Substitutions in a minibinder against a gammaproteobacterial solute-binding protein

The target is a solute-binding protein family 3/N-terminal domain-containing protein from Gammaproteobacteria.

Target sequence: MNFTRSAFLRIFTALVCLAGSYSSQAIAQPDLKIITEDWAPYNYEEDKVVKGLSTEIVQAIMDELGEHYPIHIYPGPRGDRMLDTEPNIMYFSIFRTPEREEKYKWIGPISDQAIYFYKHKDNPKSYKTVDDIKQASLVSVPYKGLVTDQVEAQGITNVIRLQSRERQLAMLFKDRAELAVNTSPLGVAYYLKQMGKSADSLVQTEVKLLEFPLYIACSKEIPDSAIERWQEALERVQASDNYANIYNKYPFLMDPH

Starting binder sequence: SSYRYFEEMFAIRIRLYRILYQRYRQARAEAEKTGGTPEQVRQIREQFRRQRREVDRAFFFAR

Folding the sequences together gives this model.
């Protein structure tokens, strides 16, 4: 074996090793922290496993990427502080508001949250259509805003308008209104807690007024290339049978019992 | 009636997502095969994203 053959083999081997090493290092991303809050049926913990509609969509994104990060649930204020102060946060099931628009990078919409008409748990009536809502004695609604505008657009006129969301829900406990509609399930759960009521004291009807899109809010320090890979993976998921299949698991979680 | 309306609108939205994604994939693949620049591919992606936002606006915010 002359010197030129030996040198050629060593150079060729070194180039292959360097290319392999470079490609592996270029693919790796630093430790992302994927977080959310407790909001069934979108995100919740059961037997120390995070589940839910939005959770499964985020997991499907990670499957498309071949990247798998644990998902953690935190209280909303803690999650917000982490998102504002830590460089590697992806916080999903978040409303994209004008106040937040410039603070974060965004992936989405990944899912949506629905606004339902609510009844007191002791109300035995079943509501399945807007016509059933129109026949109710009184519906408690916000004084103004998107929810009230949509109530009017549906032709629902049997309303009482109140400025306080707590008072709107309180009407159901005082038997002053038959139904209420004012916020998302997370919002209803929050106000029930503020009122000292159990989460099961009000029940969603089958009647949905609105859907709101939900996003992943991301730390500004996350590279735009990572945001773009996640957005493209989401778009692939949403164009697949998998997205519809995930949604089909949860239609009864939107329905009252 | 409102229940059926929301279910039907979801099905239409998903169908539109698939159509737009298929068109995007076809346009991107053609640009890549014919030597399209990264800028041309980015413009194809951004057009797809604008069309997606139009679908989202029609289903989430216009109601």

All structures and binding effects described here are computed predictions, and none has been measured.

The first step changes the binder's Glu7 to Leu and Phe10 to Glu, and ranks higher than the starting design. Leu7 packs against target Pro251, where the glutamate had no lasting contact. Glu10 keeps target Tyr247 but gives up Tyr243 and lies near the like charges of Asp112 and Glu211. The pose shifts, and binder Ile14 reaches target Ala244. The added nonpolar packing may outweigh the repulsion. This design becomes the reference, on which later steps build until one outranks it.

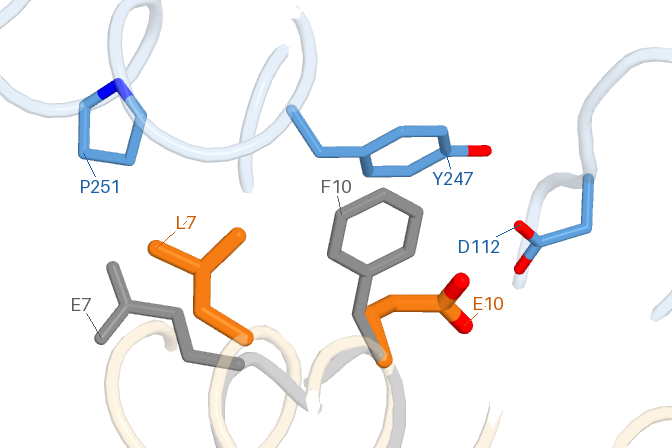
Phe10 to Glu and Glu7 to Leu near target Asp112, Tyr247 and Pro251, with old side chains gray, new ones orange and target residues blue. The close-ups each come from a single predicted structure, whose polar contacts are dashed; some don't hold up in repeat predictions, and the text doesn't count them.

Arg13 to Leu with Phe59 to Leu ranks far lower than the reference. The variant cannot be placed reliably on the target. Arg13 forms a salt bridge with target Asp112, which leucine cannot replace, while Phe59 only grazes target Glu211, so the lost charge is the likelier cause.

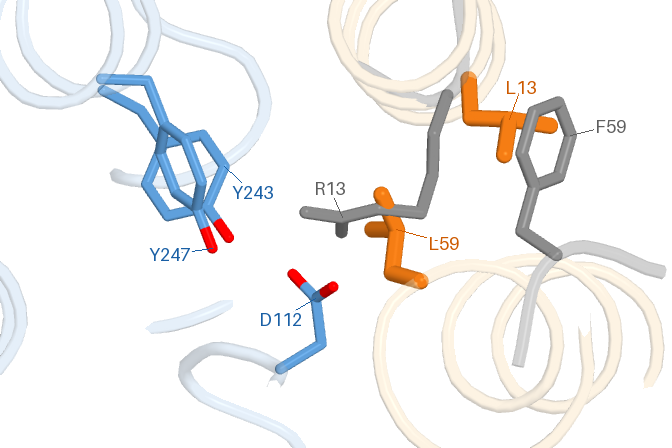
Arg13 to Leu and Phe59 to Leu, overlaid on the reference pose near target Asp112, Tyr243 and Tyr247.

Combining Arg45 to Phe with Phe59 to Trp is predicted to be strongly deleterious. The binding mode becomes uncertain. Phenylalanine cannot maintain the salt bridge from Arg45 to target Glu228 and probably suits this acidic patch poorly, although the larger ring at 59 may contribute.

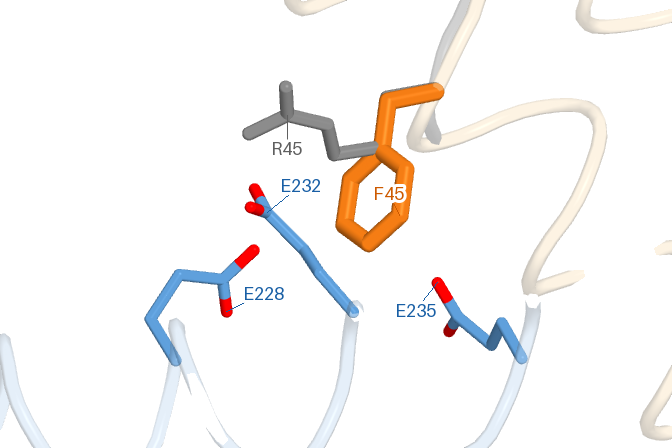
Arg45 to Phe, overlaid on the reference pose near target Glu228, Glu232 and Glu235.

With Phe48 to Gln and Phe61 to Tyr, the design ranks worse. Gln48 only brushes target Glu235, against which the phenylalanine packed, and Tyr61 trades packing on target Pro213 for a glancing contact with Glu211. Binder Arg49 and Arg52 gain packing on Glu235, but Ile14, Arg18 and Phe60 lose contacts, suggesting a looser fit overall.

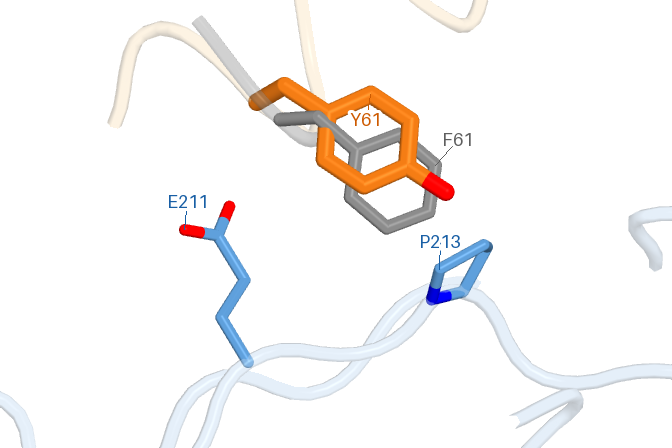
Phe61 to Tyr beside target Glu211 and Pro213.

The next step, Glu10 to Asp with Phe48 to His, is predicted to be neutral. Asp10 retains target Tyr247 and stays near Asp112, but is no longer close to Glu211. His48 makes little contact with target Glu235. Binder Ser2 gains a hydrogen bond to target Gln204, while Phe60 loses its packing on Glu211. Gains and losses may cancel, and the reference stands.

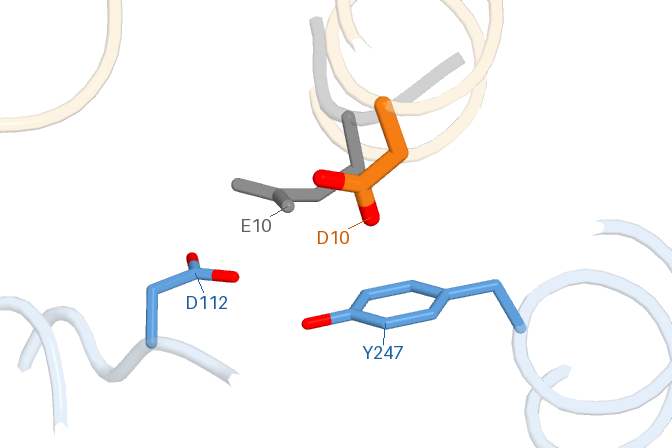
Glu10 to Asp beside target Asp112 and Tyr247.

Ser2 to Ala together with Val55 to Ile is far inferior by the score. No dependable pose emerges. Ser2 merely skims target Tyr118 and Gln204, and Val55 has no persistent target contact, so the contacts do not explain the result.

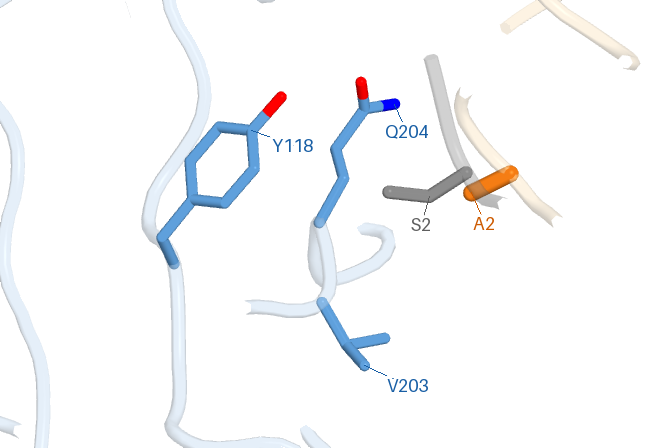
Ser2 to Ala near target Tyr118, Val203 and Gln204.

Changing Glu10 to Leu and Phe60 to His ranks much lower. The model no longer settles on a binding mode. Leucine removes an acid from an acidic neighborhood, which would seem helpful. Suspicion therefore falls on the smaller, more polar histidine, replacing a ring that rests against target Asp112, Glu211 and Pro213.

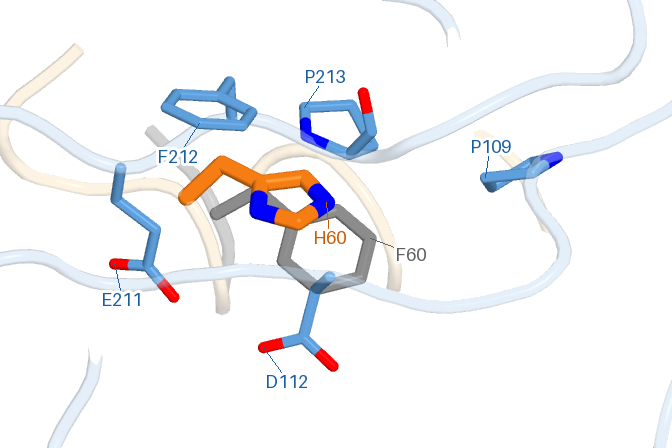
Phe60 to His, overlaid on the reference pose near target Asp112, Glu211, Phe212 and Pro213.

Ser2 to Arg with Phe6 to Trp is predicted to be beneficial. Both original residues sat at the fringe of the interface. In a shifted pose, Arg2 hydrogen-bonds to the backbone of target Ala199 and packs against Ala199 and Asp200, while Trp6 lies against target Leu186, Tyr247 and Pro251. The longer side chains appear to reach surface that was unused, though their contributions cannot be separated. Both enter the reference.

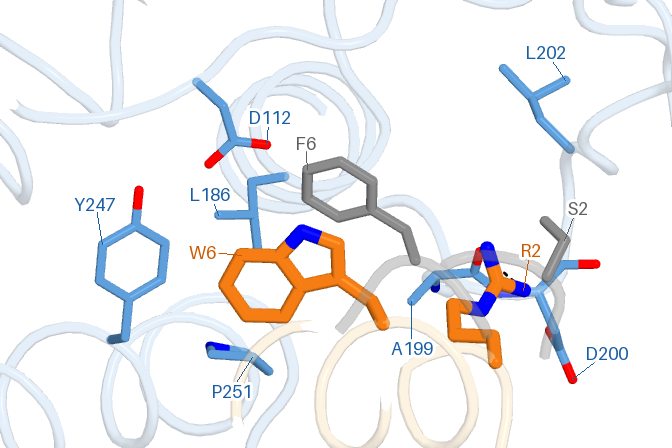
Phe6 to Trp and Ser2 to Arg among target Leu186, Ala199, Asp200, Tyr247 and Pro251.

The pair Arg2 to Ala and Tyr21 to Ile ranks far worse. Its placement on the target is unreliable. Alanine is too short to reproduce the contacts of Arg2, and isoleucine lacks the broad ring that Tyr21 lays across target Glu235, Arg236 and Ala239. Either loss could be responsible.

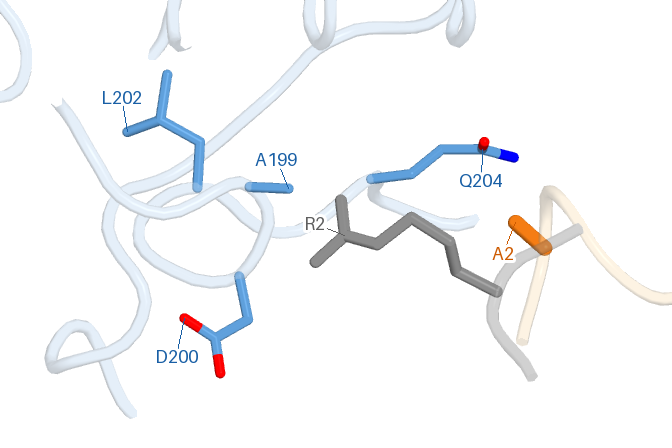
Arg2 to Ala, overlaid on the reference pose near target Ala199 and Asp200.

For Tyr3 to Lys with Phe59 to Leu, the predicted effect is strongly deleterious. Lys3 keeps target Pro251 and Asp255, adds Phe252, and hydrogen-bonds to the backbone of Asp255 and His257, but loses Pro185. Position 59 still only grazes target Glu211. The pose shifts and binder Asp56 leaves target Pro109, so the new hydrogen bonds apparently do not offset the disturbed packing.

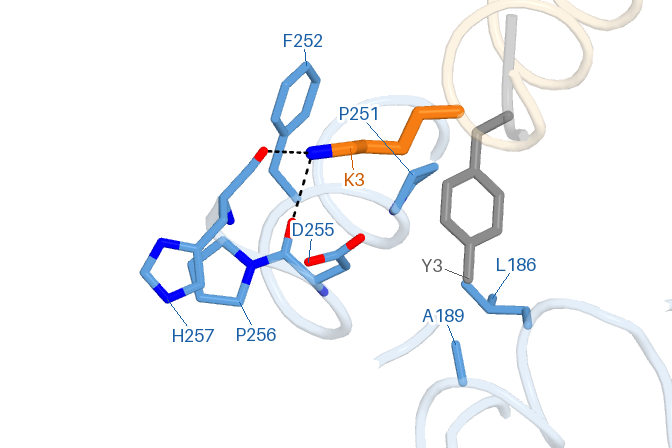
Tyr3 to Lys near target Pro251, Phe252, Asp255 and His257.

Substituting Arg52 to Leu and Arg63 to Leu ranks far below the reference. The complex is not predicted with confidence. Arg63 has no stable target contact, whereas Arg52 hydrogen-bonds to target Gln238, which a leucine side chain cannot do.

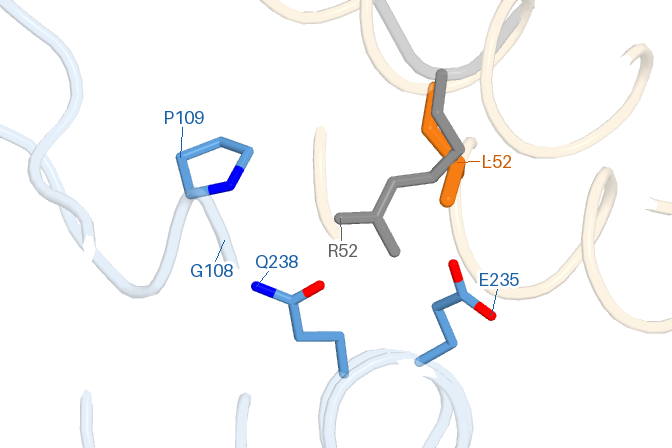
Arg52 to Leu, overlaid on the reference pose near target Pro109, Glu235 and Gln238.

Arg45 to Lys with Arg63 to Ser is superior by the score. The pose shifts, and Lys45 forms salt bridges with both target Glu228 and Glu232, where arginine engaged only Glu228. Ser63, like the arginine before it, has no lasting target contact. Better charge pairing at 45 is the plausible explanation, and both substitutions are carried forward.

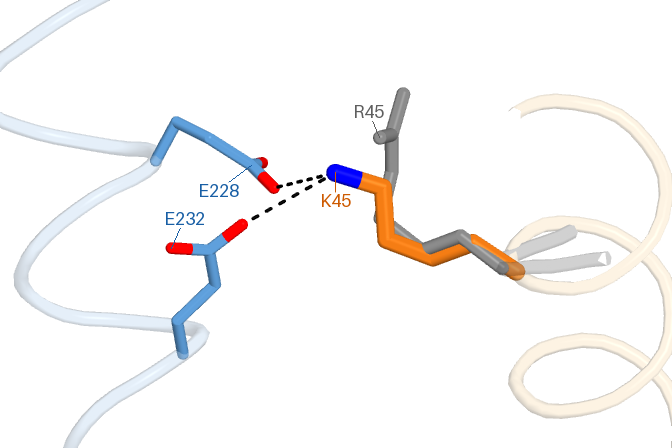
Arg45 to Lys beside target Glu228 and Glu232.

Ser1 to Asn with Arg52 to Lys ranks about level with the reference. Position 1 stays out of steady contact, and Lys52 preserves the hydrogen bond to target Gln238, suggesting that either long basic side chain serves. Binder Tyr3, Tyr5 and Trp6 gain packing without a net advantage, and the reference is retained.

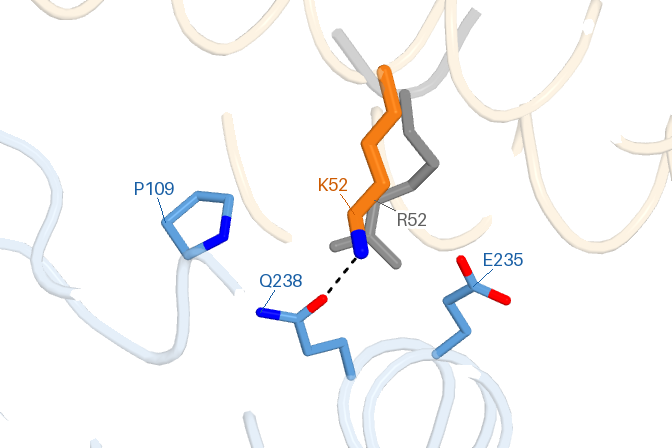
Arg52 to Lys near target Pro109, Glu235 and Gln238.

A step combining Arg52 to Pro and Phe60 to Thr ranks much worse. No trustworthy pose is found. Proline removes the hydrogen bond to target Gln238 and may distort the binder's second helix. Threonine is probably too small to cover target Asp112, Glu211, Phe212 and Pro213 as Phe60 does.

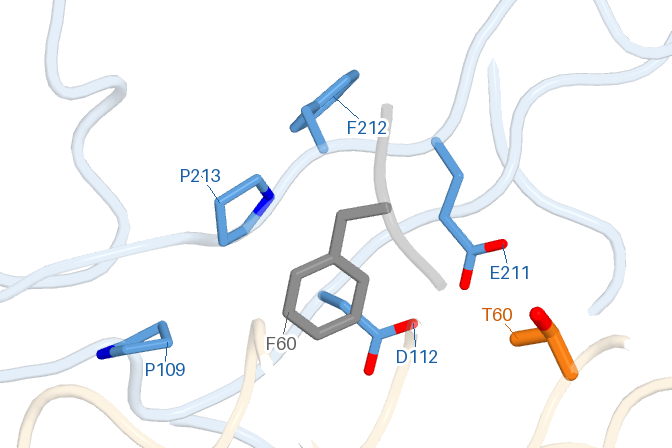
Phe60 to Thr, overlaid on the reference pose near target Asp112, Glu211, Phe212 and Pro213.

Arg18 to Lys with Phe60 to Arg is inferior by the score. Lys18 keeps the salt bridge to target Asp241 but loses the backbone hydrogen bonds to Ala239 and Ser240. Arg60 pairs with target Glu211 but abandons Asp112, Phe212 and Pro213. Binder Trp6 also loses target Leu186, and Arg13 its hydrogen bond to target Tyr247. The added salt bridge seems insufficient compensation.

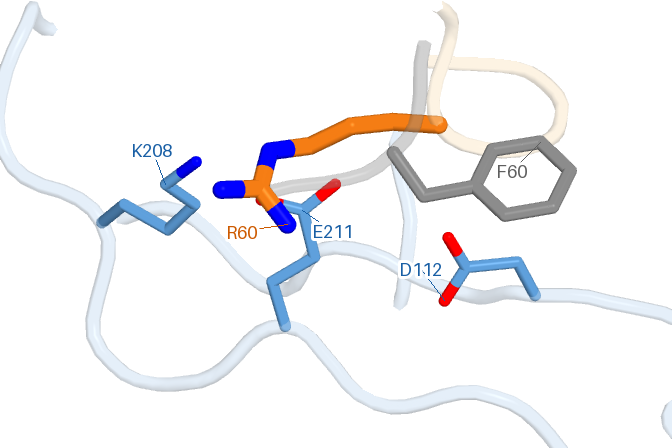
Phe60 to Arg near target Asp112, Lys208 and Glu211.

Arg49 to Glu, made with Phe59 to Tyr, is predicted to be highly deleterious. The binder's position becomes ill-defined. Arg49 bridges target Glu228 and Glu235, so reversing its charge probably turns attraction into repulsion, though a cost from Tyr59 cannot be excluded.

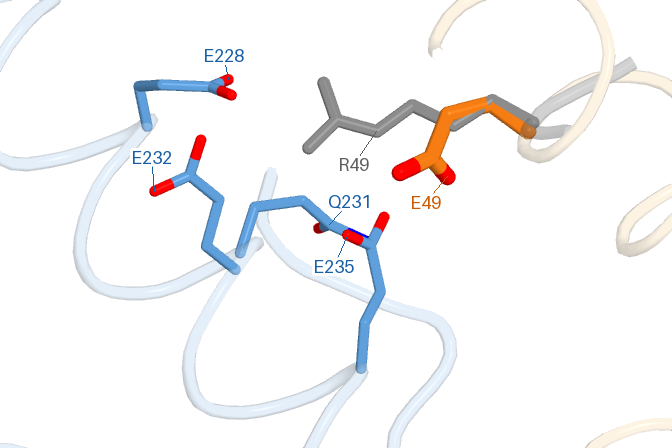
Arg49 to Glu, overlaid on the reference pose near target Glu228, Glu232 and Glu235.

With Arg13 to Tyr and Phe60 to Ile, the design ranks far lower. The prediction gives no secure arrangement of the two chains. Tyrosine lacks the charge of Arg13, which pairs with target Asp112 and hydrogen-bonds to Tyr247. Isoleucine keeps position 60 nonpolar but lacks its flat ring, and both changes may matter.

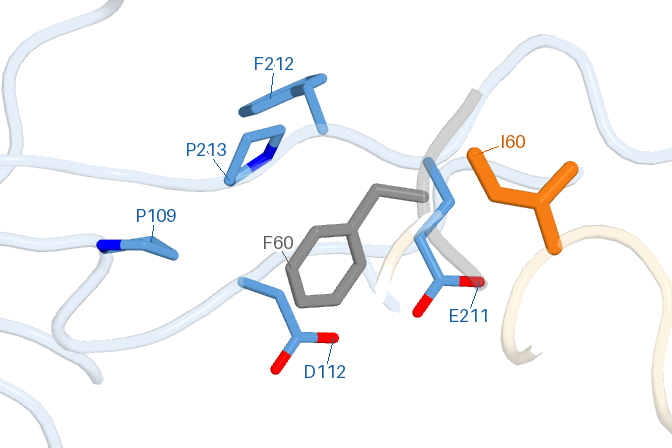
Phe60 to Ile, overlaid on the reference pose near target Asp112, Glu211, Phe212 and Pro213.

Arg52 to Gln with Phe61 to Trp ranks far worse. The pose is left in doubt. Glutamine can hydrogen-bond but is shorter and uncharged, so it may fail to engage target Gln238 as arginine and lysine do. Phe61 only skims target Glu211 and Pro213, and the effect of enlarging it is unresolved.

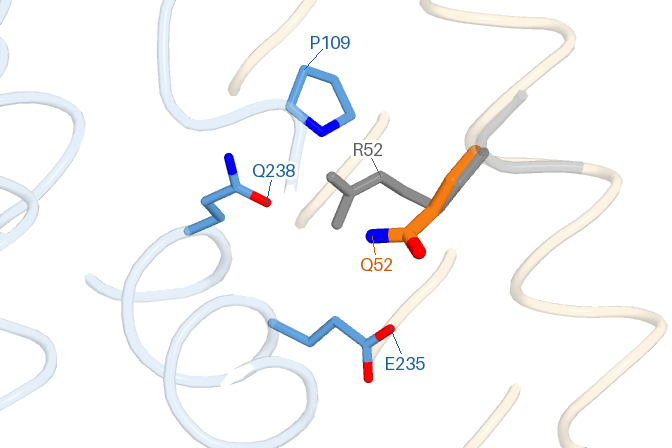
Arg52 to Gln, overlaid on the reference pose near target Pro109, Glu235 and Gln238.

The best design carries Ser2 to Arg, Phe6 to Trp, Glu7 to Leu, Phe10 to Glu, Arg45 to Lys and Arg63 to Ser. It ranks far higher than the start, and its interface is predicted with confidence.

Final binder sequence: SRYRYWLEMEAIRIRLYRILYQRYRQARAEAEKTGGTPEQVRQIKEQFRRQRREVDRAFFFAS

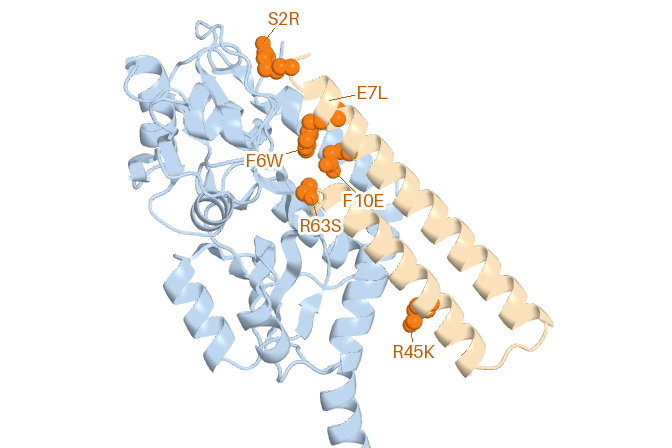
The final complex, with the target pale blue, the binder pale orange and side chains that differ from the start as orange spheres.

Since every step pairs substitutions, preferences at single positions remain inferences. The predictions favor large aromatic or nonpolar side chains at binder positions 3, 6, 7 and 14, against the target surface formed by Pro185, Leu186, Tyr243, Ala244, Tyr247 and Pro251. They also favor keeping the binder's rings: Tyr17 on target Gln238, Tyr21 on target Glu235, Arg236 and Ala239, and Phe60 on target Asp112 and Glu211 through Pro213.

The target's acids are best met by basic residues: binder Arg13 at Asp112, Arg18 at Asp241, Lys45 at Glu228 and Glu232, and Arg49 at Glu228 and Glu235. In the final model, binder Arg2 also pairs with target Asp255. Binder position 52 takes arginine or lysine toward target Gln238, and position 10 tolerates an acid despite nearby like charges. The predictions disfavor removing or reversing these positive charges, or replacing Phe60, even with a residue that gains a salt bridge. Binder Phe59 and Phe61 also merit caution despite their sparse contacts, as every variant that alters either ranks lower.